Scientist: The target is the protein with UniProt accession P56860, with this sequence: MMTAEVRTPEQGGGPLTTEPRAPRSAPGHADASAPAFGPETDPRDIIRWALAAHPDLLMPSAFNLNGVVLLDLAAQAGYRGEVVFVDTGYHFPETLATRDRLESRYPELTFVTLNAGASPDDGQTPPDLYASDPDACCAARKVDPLQRYLKEQGPSALLNARSRDQASTRADIPFVEEGGARRRVNPLAHWTREQLEAYAAEHDLPVNPLYFDGFLSIGCWPCTRAVKPGEDARAGRWAGKGKTECGLWQGENKL

The starting antibody Fv, numbered sequentially along each chain, is: VH: QVQLVQSGAEVKKPGASVKLSCKASGYTFTLYHINWVRQAPGKGLEWIARIHPFGGSTYYNEKFKGRATLTADKSTSTAYMQLSSLRSEDTAVYFCARDRWYYGMDVWGQGTTVTVSS VL: DIVMTQSPSSLSASVGDRVTITCKASQDIFNIVAWYQQKPGKAPKALIYAASSLQSGVPDRFTGSGSGTDFTLTISSLQPEDFADYFCQQYNSEPYTFGGGTKVEIK

Colleague: All structures and binding outcomes here are computed rather than measured, so they may be mistaken.

Scientist: Is the antibody predicted to bind better with asparagine in place of heavy His52 and tryptophan in place of heavy Phe54?

Colleague: Yes, better, and both are carried forward. In CDR-H2, heavy Phe54 rests against target Ala198 and Ala201, whereas the larger tryptophan spans target Glu197, Ala200, Ala201 and Phe212. Heavy His52 grazes target Ala201 and Asp204, and asparagine grazes only the latter. A hydrogen bond to that aspartate passes from heavy His33 to heavy Ser57. Broader packing may help, but this candidate cannot separate the two substitutions.

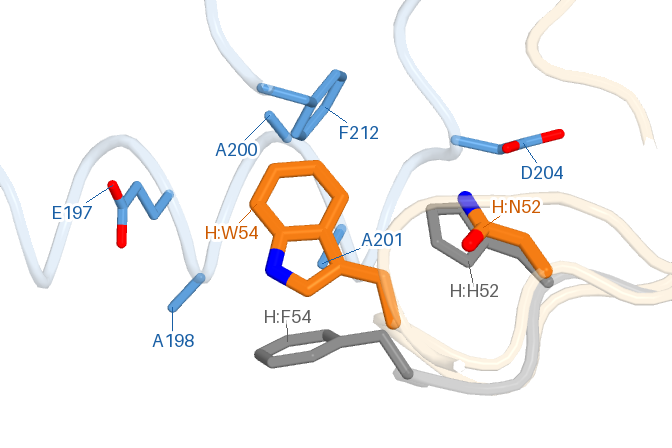
Heavy Asn52 and Trp54 (orange) replace histidine and phenylalanine (gray), with target residues (blue) including Glu197, Ala201, Asp204 and Phe212. These views use one predicted model apiece and draw its polar contacts as dashes; only those that persist from model to model count as bonds in the text.

Scientist: Suppose I claim that phenylalanine in place of heavy Trp54, with tyrosine in place of heavy Trp101, improves on the best design so far. Do the predictions agree?

Colleague: They disagree; predicted binding is far worse. Heavy Trp54 covers the target patch around Ala201, and heavy Trp101, in CDR-H3, lies against Ala97 and Arg101 on a target helix. With both rings smaller, the antibody has no reliable placement. Lost packing is a plausible cause, though neither substitution can be singled out.

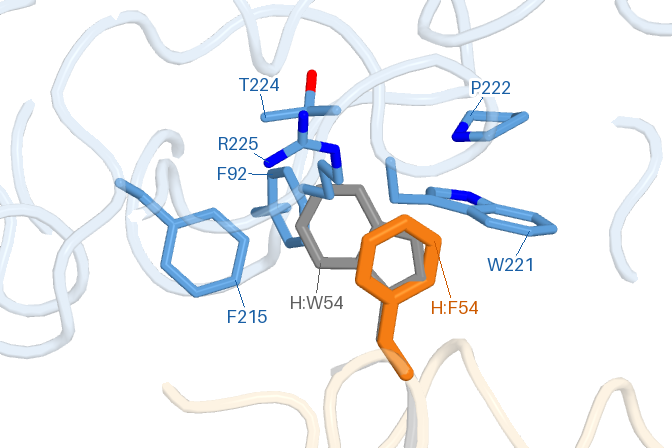
Phenylalanine replaces heavy Trp54, with the previous binder overlaid on the new pose and target residues including Phe92, Phe215 and Trp221.

Scientist: How does a candidate fare with phenylalanine in place of both heavy Trp54 and heavy Tyr103?

Colleague: It is predicted to fare far worse than the best design so far. Heavy Tyr103, in CDR-H3, touches target Glu94 and Pro209 and hydrogen-bonds to the glutamate. Phenylalanine lacks its hydroxyl, and at heavy 54 it offers less surface than tryptophan. The modelled complex is too uncertain to show which loss matters.

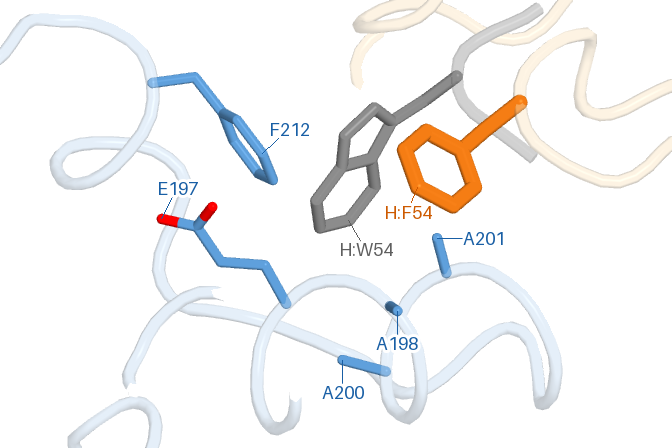
Phenylalanine replaces heavy Trp54, shown with target Glu197, Ala198, Ala200, Ala201 and Phe212.

Scientist: True or false: tryptophan in place of heavy Leu31 changes predicted binding very little.

Colleague: False; predicted binding deteriorates, so leucine stays. Either side chain at this CDR-H1 position meets target Phe212, but the surroundings shift. Heavy Tyr32 gains contact with that ring while heavy Arg100 loses it, and heavy Trp54 leaves target Glu197. The hydrogen bond to target Asp204 returns from heavy Ser57 to His33, and heavy Asn52 gains one to the backbone of target Ala201. Tryptophan's bulk may be unsettling its neighbours.

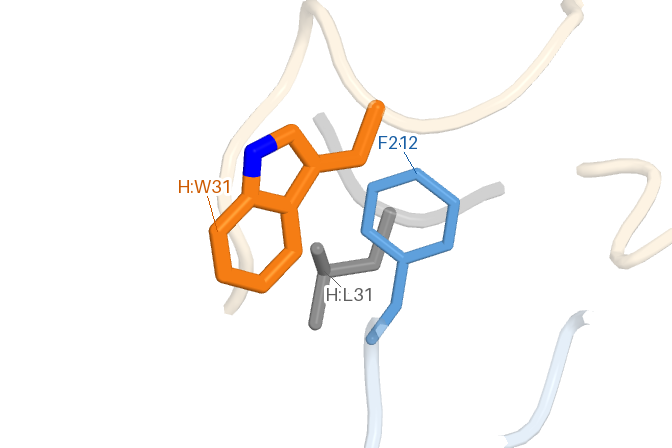
Tryptophan replaces heavy Leu31, shown with target Phe212.

Scientist: Would tyrosine in place of heavy His33 strengthen the modelled grip?

Colleague: Yes, it is predicted to strengthen binding, and it is kept. This CDR-H1 histidine only brushes Asp204, in a target loop. Tyrosine lies against the aspartate and hydrogen-bonds to it, probably because its longer reach brings a donor to the carboxylate. The gain comes even though heavy Ser57 loses its bond to the same residue and heavy Arg100 loses contact with target Phe212.

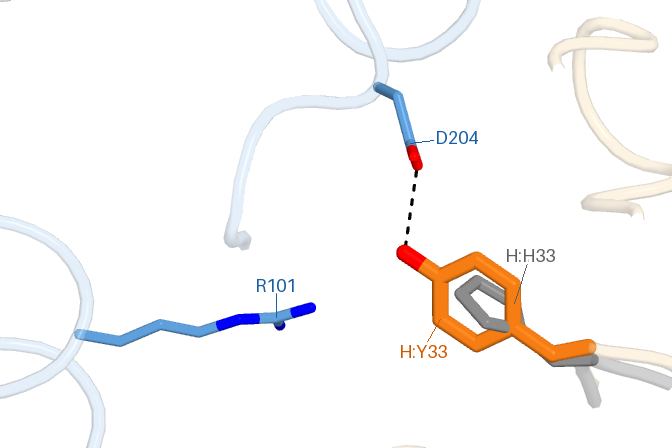
Tyrosine replaces heavy His33, shown with target Arg101 and Asp204.

Scientist: If the best design so far has serine in place of heavy Trp101, is it expected to hold on more firmly?

Colleague: No, the predicted hold is far less firm, and tryptophan stays. Its broad ring covers target Ala97 and Arg101, which a small polar serine is unlikely to manage. No dependable binding arrangement emerges, so that explanation rests on the old contacts alone.

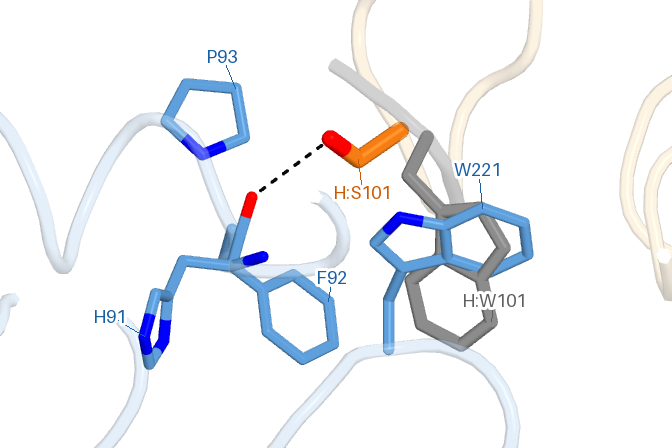
Serine replaces heavy Trp101, with the previous binder overlaid on the new pose and target His91, Phe92, Pro93 and Trp221.

Scientist: Does predicted binding improve with asparagine in place of heavy Leu31?

Colleague: No, it comes out about the same, so leucine remains. Asparagine sits against target Phe212 as leucine does. Heavy Arg100 picks up contacts with target Pro209 and Phe212, and heavy Trp101 with target Thr98, yet these additions bring no clear predicted benefit.

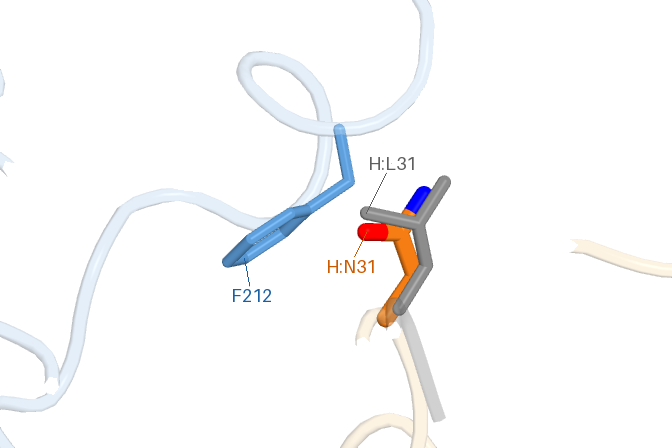
Asparagine replaces heavy Leu31, shown with target Phe212.

Scientist: My claim is that serine in place of heavy Asn52 gives a better predicted binder than the best design so far. Agree or disagree?

Colleague: Disagree; computed binding is far worse. In the best design so far, heavy Asn52 has come to hydrogen-bond to target Asp204. Serine can also donate a hydrogen bond but may be too short here. This candidate's position on the target is too doubtful to confirm that.

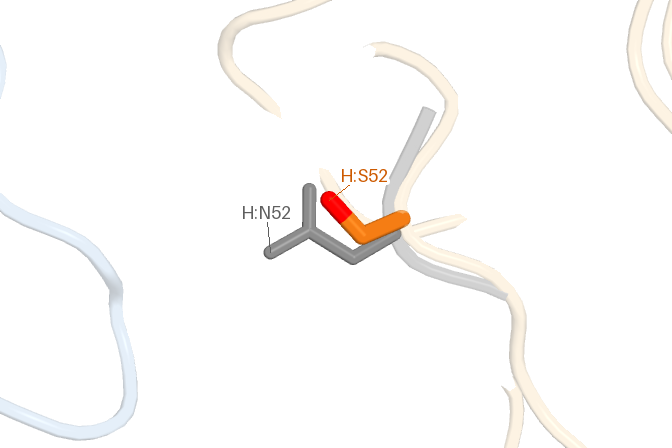
Serine replaces heavy Asn52, with the previous binder overlaid on the new pose and no target residue near enough to draw.

Scientist: Briefly, how does tyrosine in place of heavy Trp101 fare on its own?

Colleague: Far worse than the best design so far, by prediction. Tryptophan rests on target Ala97 and Arg101, while the tyrosine candidate cannot be placed with confidence. Since serine also fares badly, this site seems to need the size or shape of tryptophan's double ring, beyond simply an aromatic side chain.

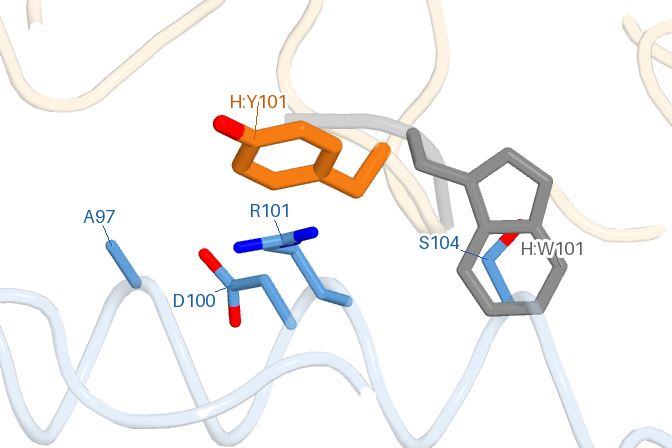
Tyrosine replaces heavy Trp101, with the previous binder overlaid on the new pose and target Ala97, Asp100, Arg101 and Ser104.

Scientist: True or false: lysine in place of light Phe30 makes little difference to computed binding.

Colleague: False; computed binding improves, and lysine is carried forward. Both side chains reach from CDR-L1 to Asp100 on a target helix. A positive charge plausibly suits that acidic neighbour better than a hydrophobic ring does, although no salt bridge is modelled. Heavy Arg100 also gains contact with target Pro209 and Phe212.

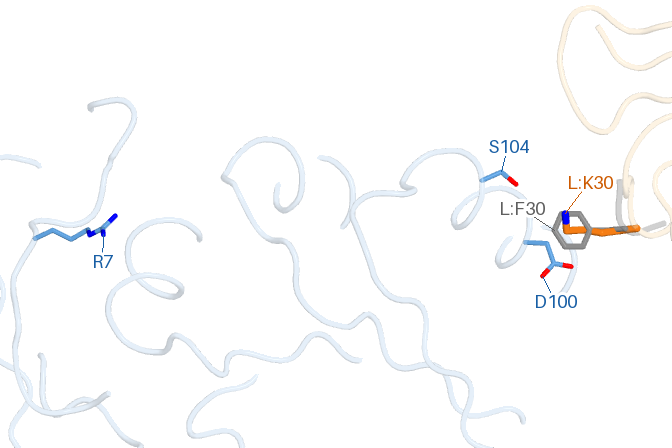
Lysine replaces light Phe30, shown with target Arg7, Asp100 and Ser104.

Scientist: Would phenylalanine in place of heavy Leu31 tighten the predicted grip?

Colleague: Yes, modelled binding strengthens, making this the best design so far. Phenylalanine meets target Phe212 just as leucine does, so the contacts alone do not explain the gain. A single aromatic ring might fit there better than leucine or asparagine while avoiding tryptophan's bulk, though those other substitutions belong to earlier designs.

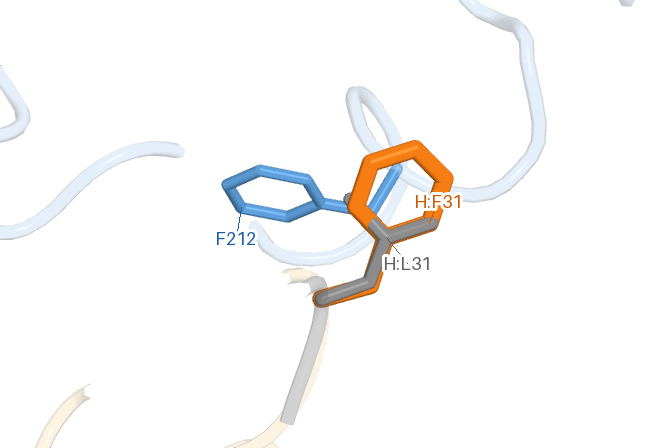
Phenylalanine replaces heavy Leu31, shown with target Phe212.

Scientist: With phenylalanine in place of heavy Trp54 as the only substitution, is the antibody expected to hold on more firmly?

Colleague: No, it is expected to hold less firmly, so tryptophan stays. That ring now covers target Glu197, Ala200, Ala201, Val207 and Phe212, while phenylalanine reaches only target Ala198 and Ala201. Target Asp204 also loses its hydrogen bond from heavy Asn52 and its contact with heavy Ser57. The larger ring appears both to fill this patch and to help position the rest of CDR-H2.

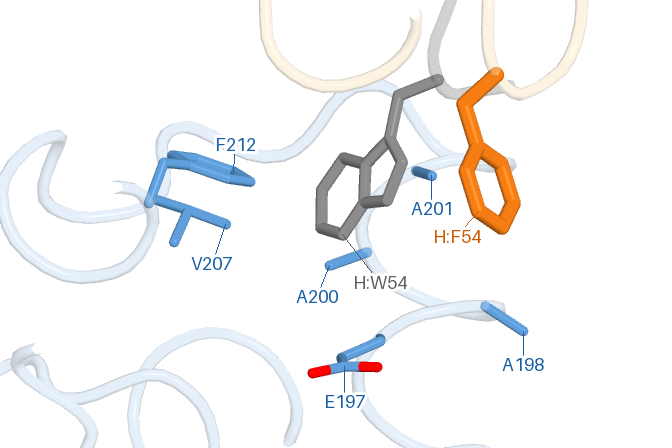
Phenylalanine replaces heavy Trp54, with target residues including Glu197, Ala198, Ala201, Val207 and Phe212.

Scientist: Is the antibody predicted to bind better with asparagine in place of heavy Tyr103?

Colleague: No, slightly worse. Tyrosine hydrogen-bonds to target Glu94 and leans on it and target Pro209, whereas the shorter asparagine makes no lasting contact. Heavy Tyr102 also loses target Pro93. Heavy Ser57 gains a hydrogen bond to target Asp204, which may soften the cost.

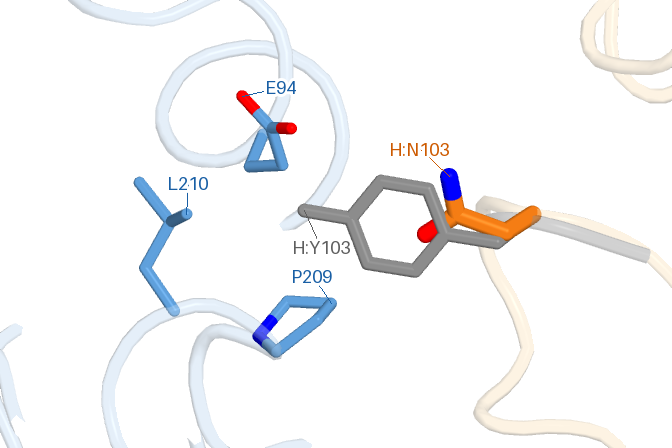
Asparagine replaces heavy Tyr103, shown with target Glu94, Pro209 and Leu210.

Scientist: Take the claim that tryptophan in place of heavy Arg100 improves on the best design so far. Do the predictions agree?

Colleague: They disagree; predicted binding is far worse. This CDR-H3 arginine forms a salt bridge with target Asp213 and hydrogen-bonds to the backbone of target Pro209. Tryptophan keeps its contacts with target Pro209 and Phe212 and bonds instead to the backbone of target Val207, but it has no charge. Elsewhere, heavy Tyr102 loses target Pro93, while new hydrogen bonds join heavy Tyr33 to target Arg101 and light Lys30 to target Ser104. The missing salt bridge is the likeliest cause.

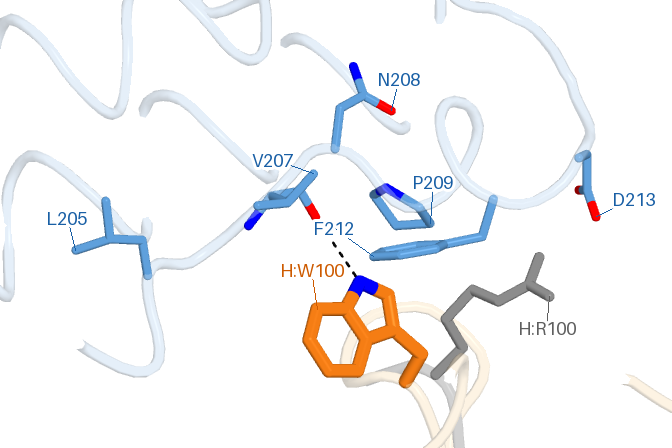
Tryptophan replaces heavy Arg100, with target residues including Val207, Pro209, Phe212 and Asp213.

Scientist: Which candidate is best overall?

Colleague: The one with heavy Phe31, Tyr33, Asn52 and Trp54 and light Lys30, which is predicted to bind far better than the starting design, through a confidently modelled interface. Its sequence is: VH: QVQLVQSGAEVKKPGASVKLSCKASGYTFTFYYINWVRQAPGKGLEWIARINPWGGSTYYNEKFKGRATLTADKSTSTAYMQLSSLRSEDTAVYFCARDRWYYGMDVWGQGTTVTVSS VL: DIVMTQSPSSLSASVGDRVTITCKASQDIKNIVAWYQQKPGKAPKALIYAASSLQSGVPDRFTGSGSGTDFTLTISSLQPEDFADYFCQQYNSEPYTFGGGTKVEIK

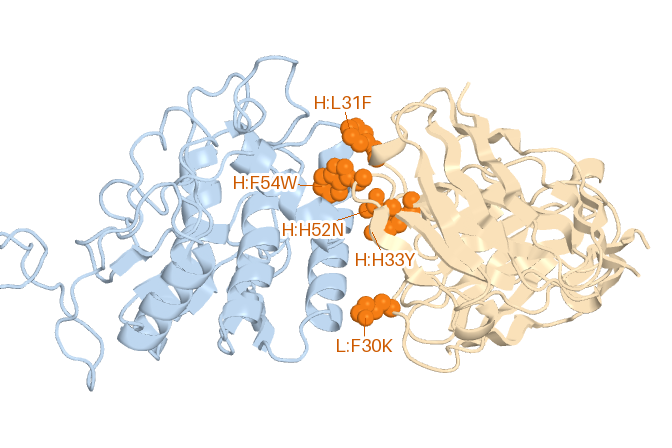
The whole final complex shows the target in pale blue and the antibody in pale orange, with side chains that differ from the start as orange spheres.

Scientist: What does this target want from a binder?

Colleague: The predictions favor broad rings against its helices and polar partners for its acidic residues, mostly from the heavy chain. For packing, they favor heavy Trp54 over the patch around target Ala201, heavy Trp101 against target Ala97 and Arg101, and heavy Phe31 beside target Phe212.

Around target Asp204, they favor the hydrogen-bond donors heavy Tyr33 and Asn52, alongside a salt bridge from heavy Arg50 that no candidate tests. They also prefer positive side chains, with heavy Arg100 at target Asp213 and light Lys30 near target Asp100. Heavy Tyr103, at target Glu94, has only a slight edge over asparagine.

They argue against shrinking either of those tryptophans, shortening heavy Asn52 to serine, or putting tryptophan at heavy 31 or heavy 100. A larger ring seems to pay only where it has room and displaces no charge pair.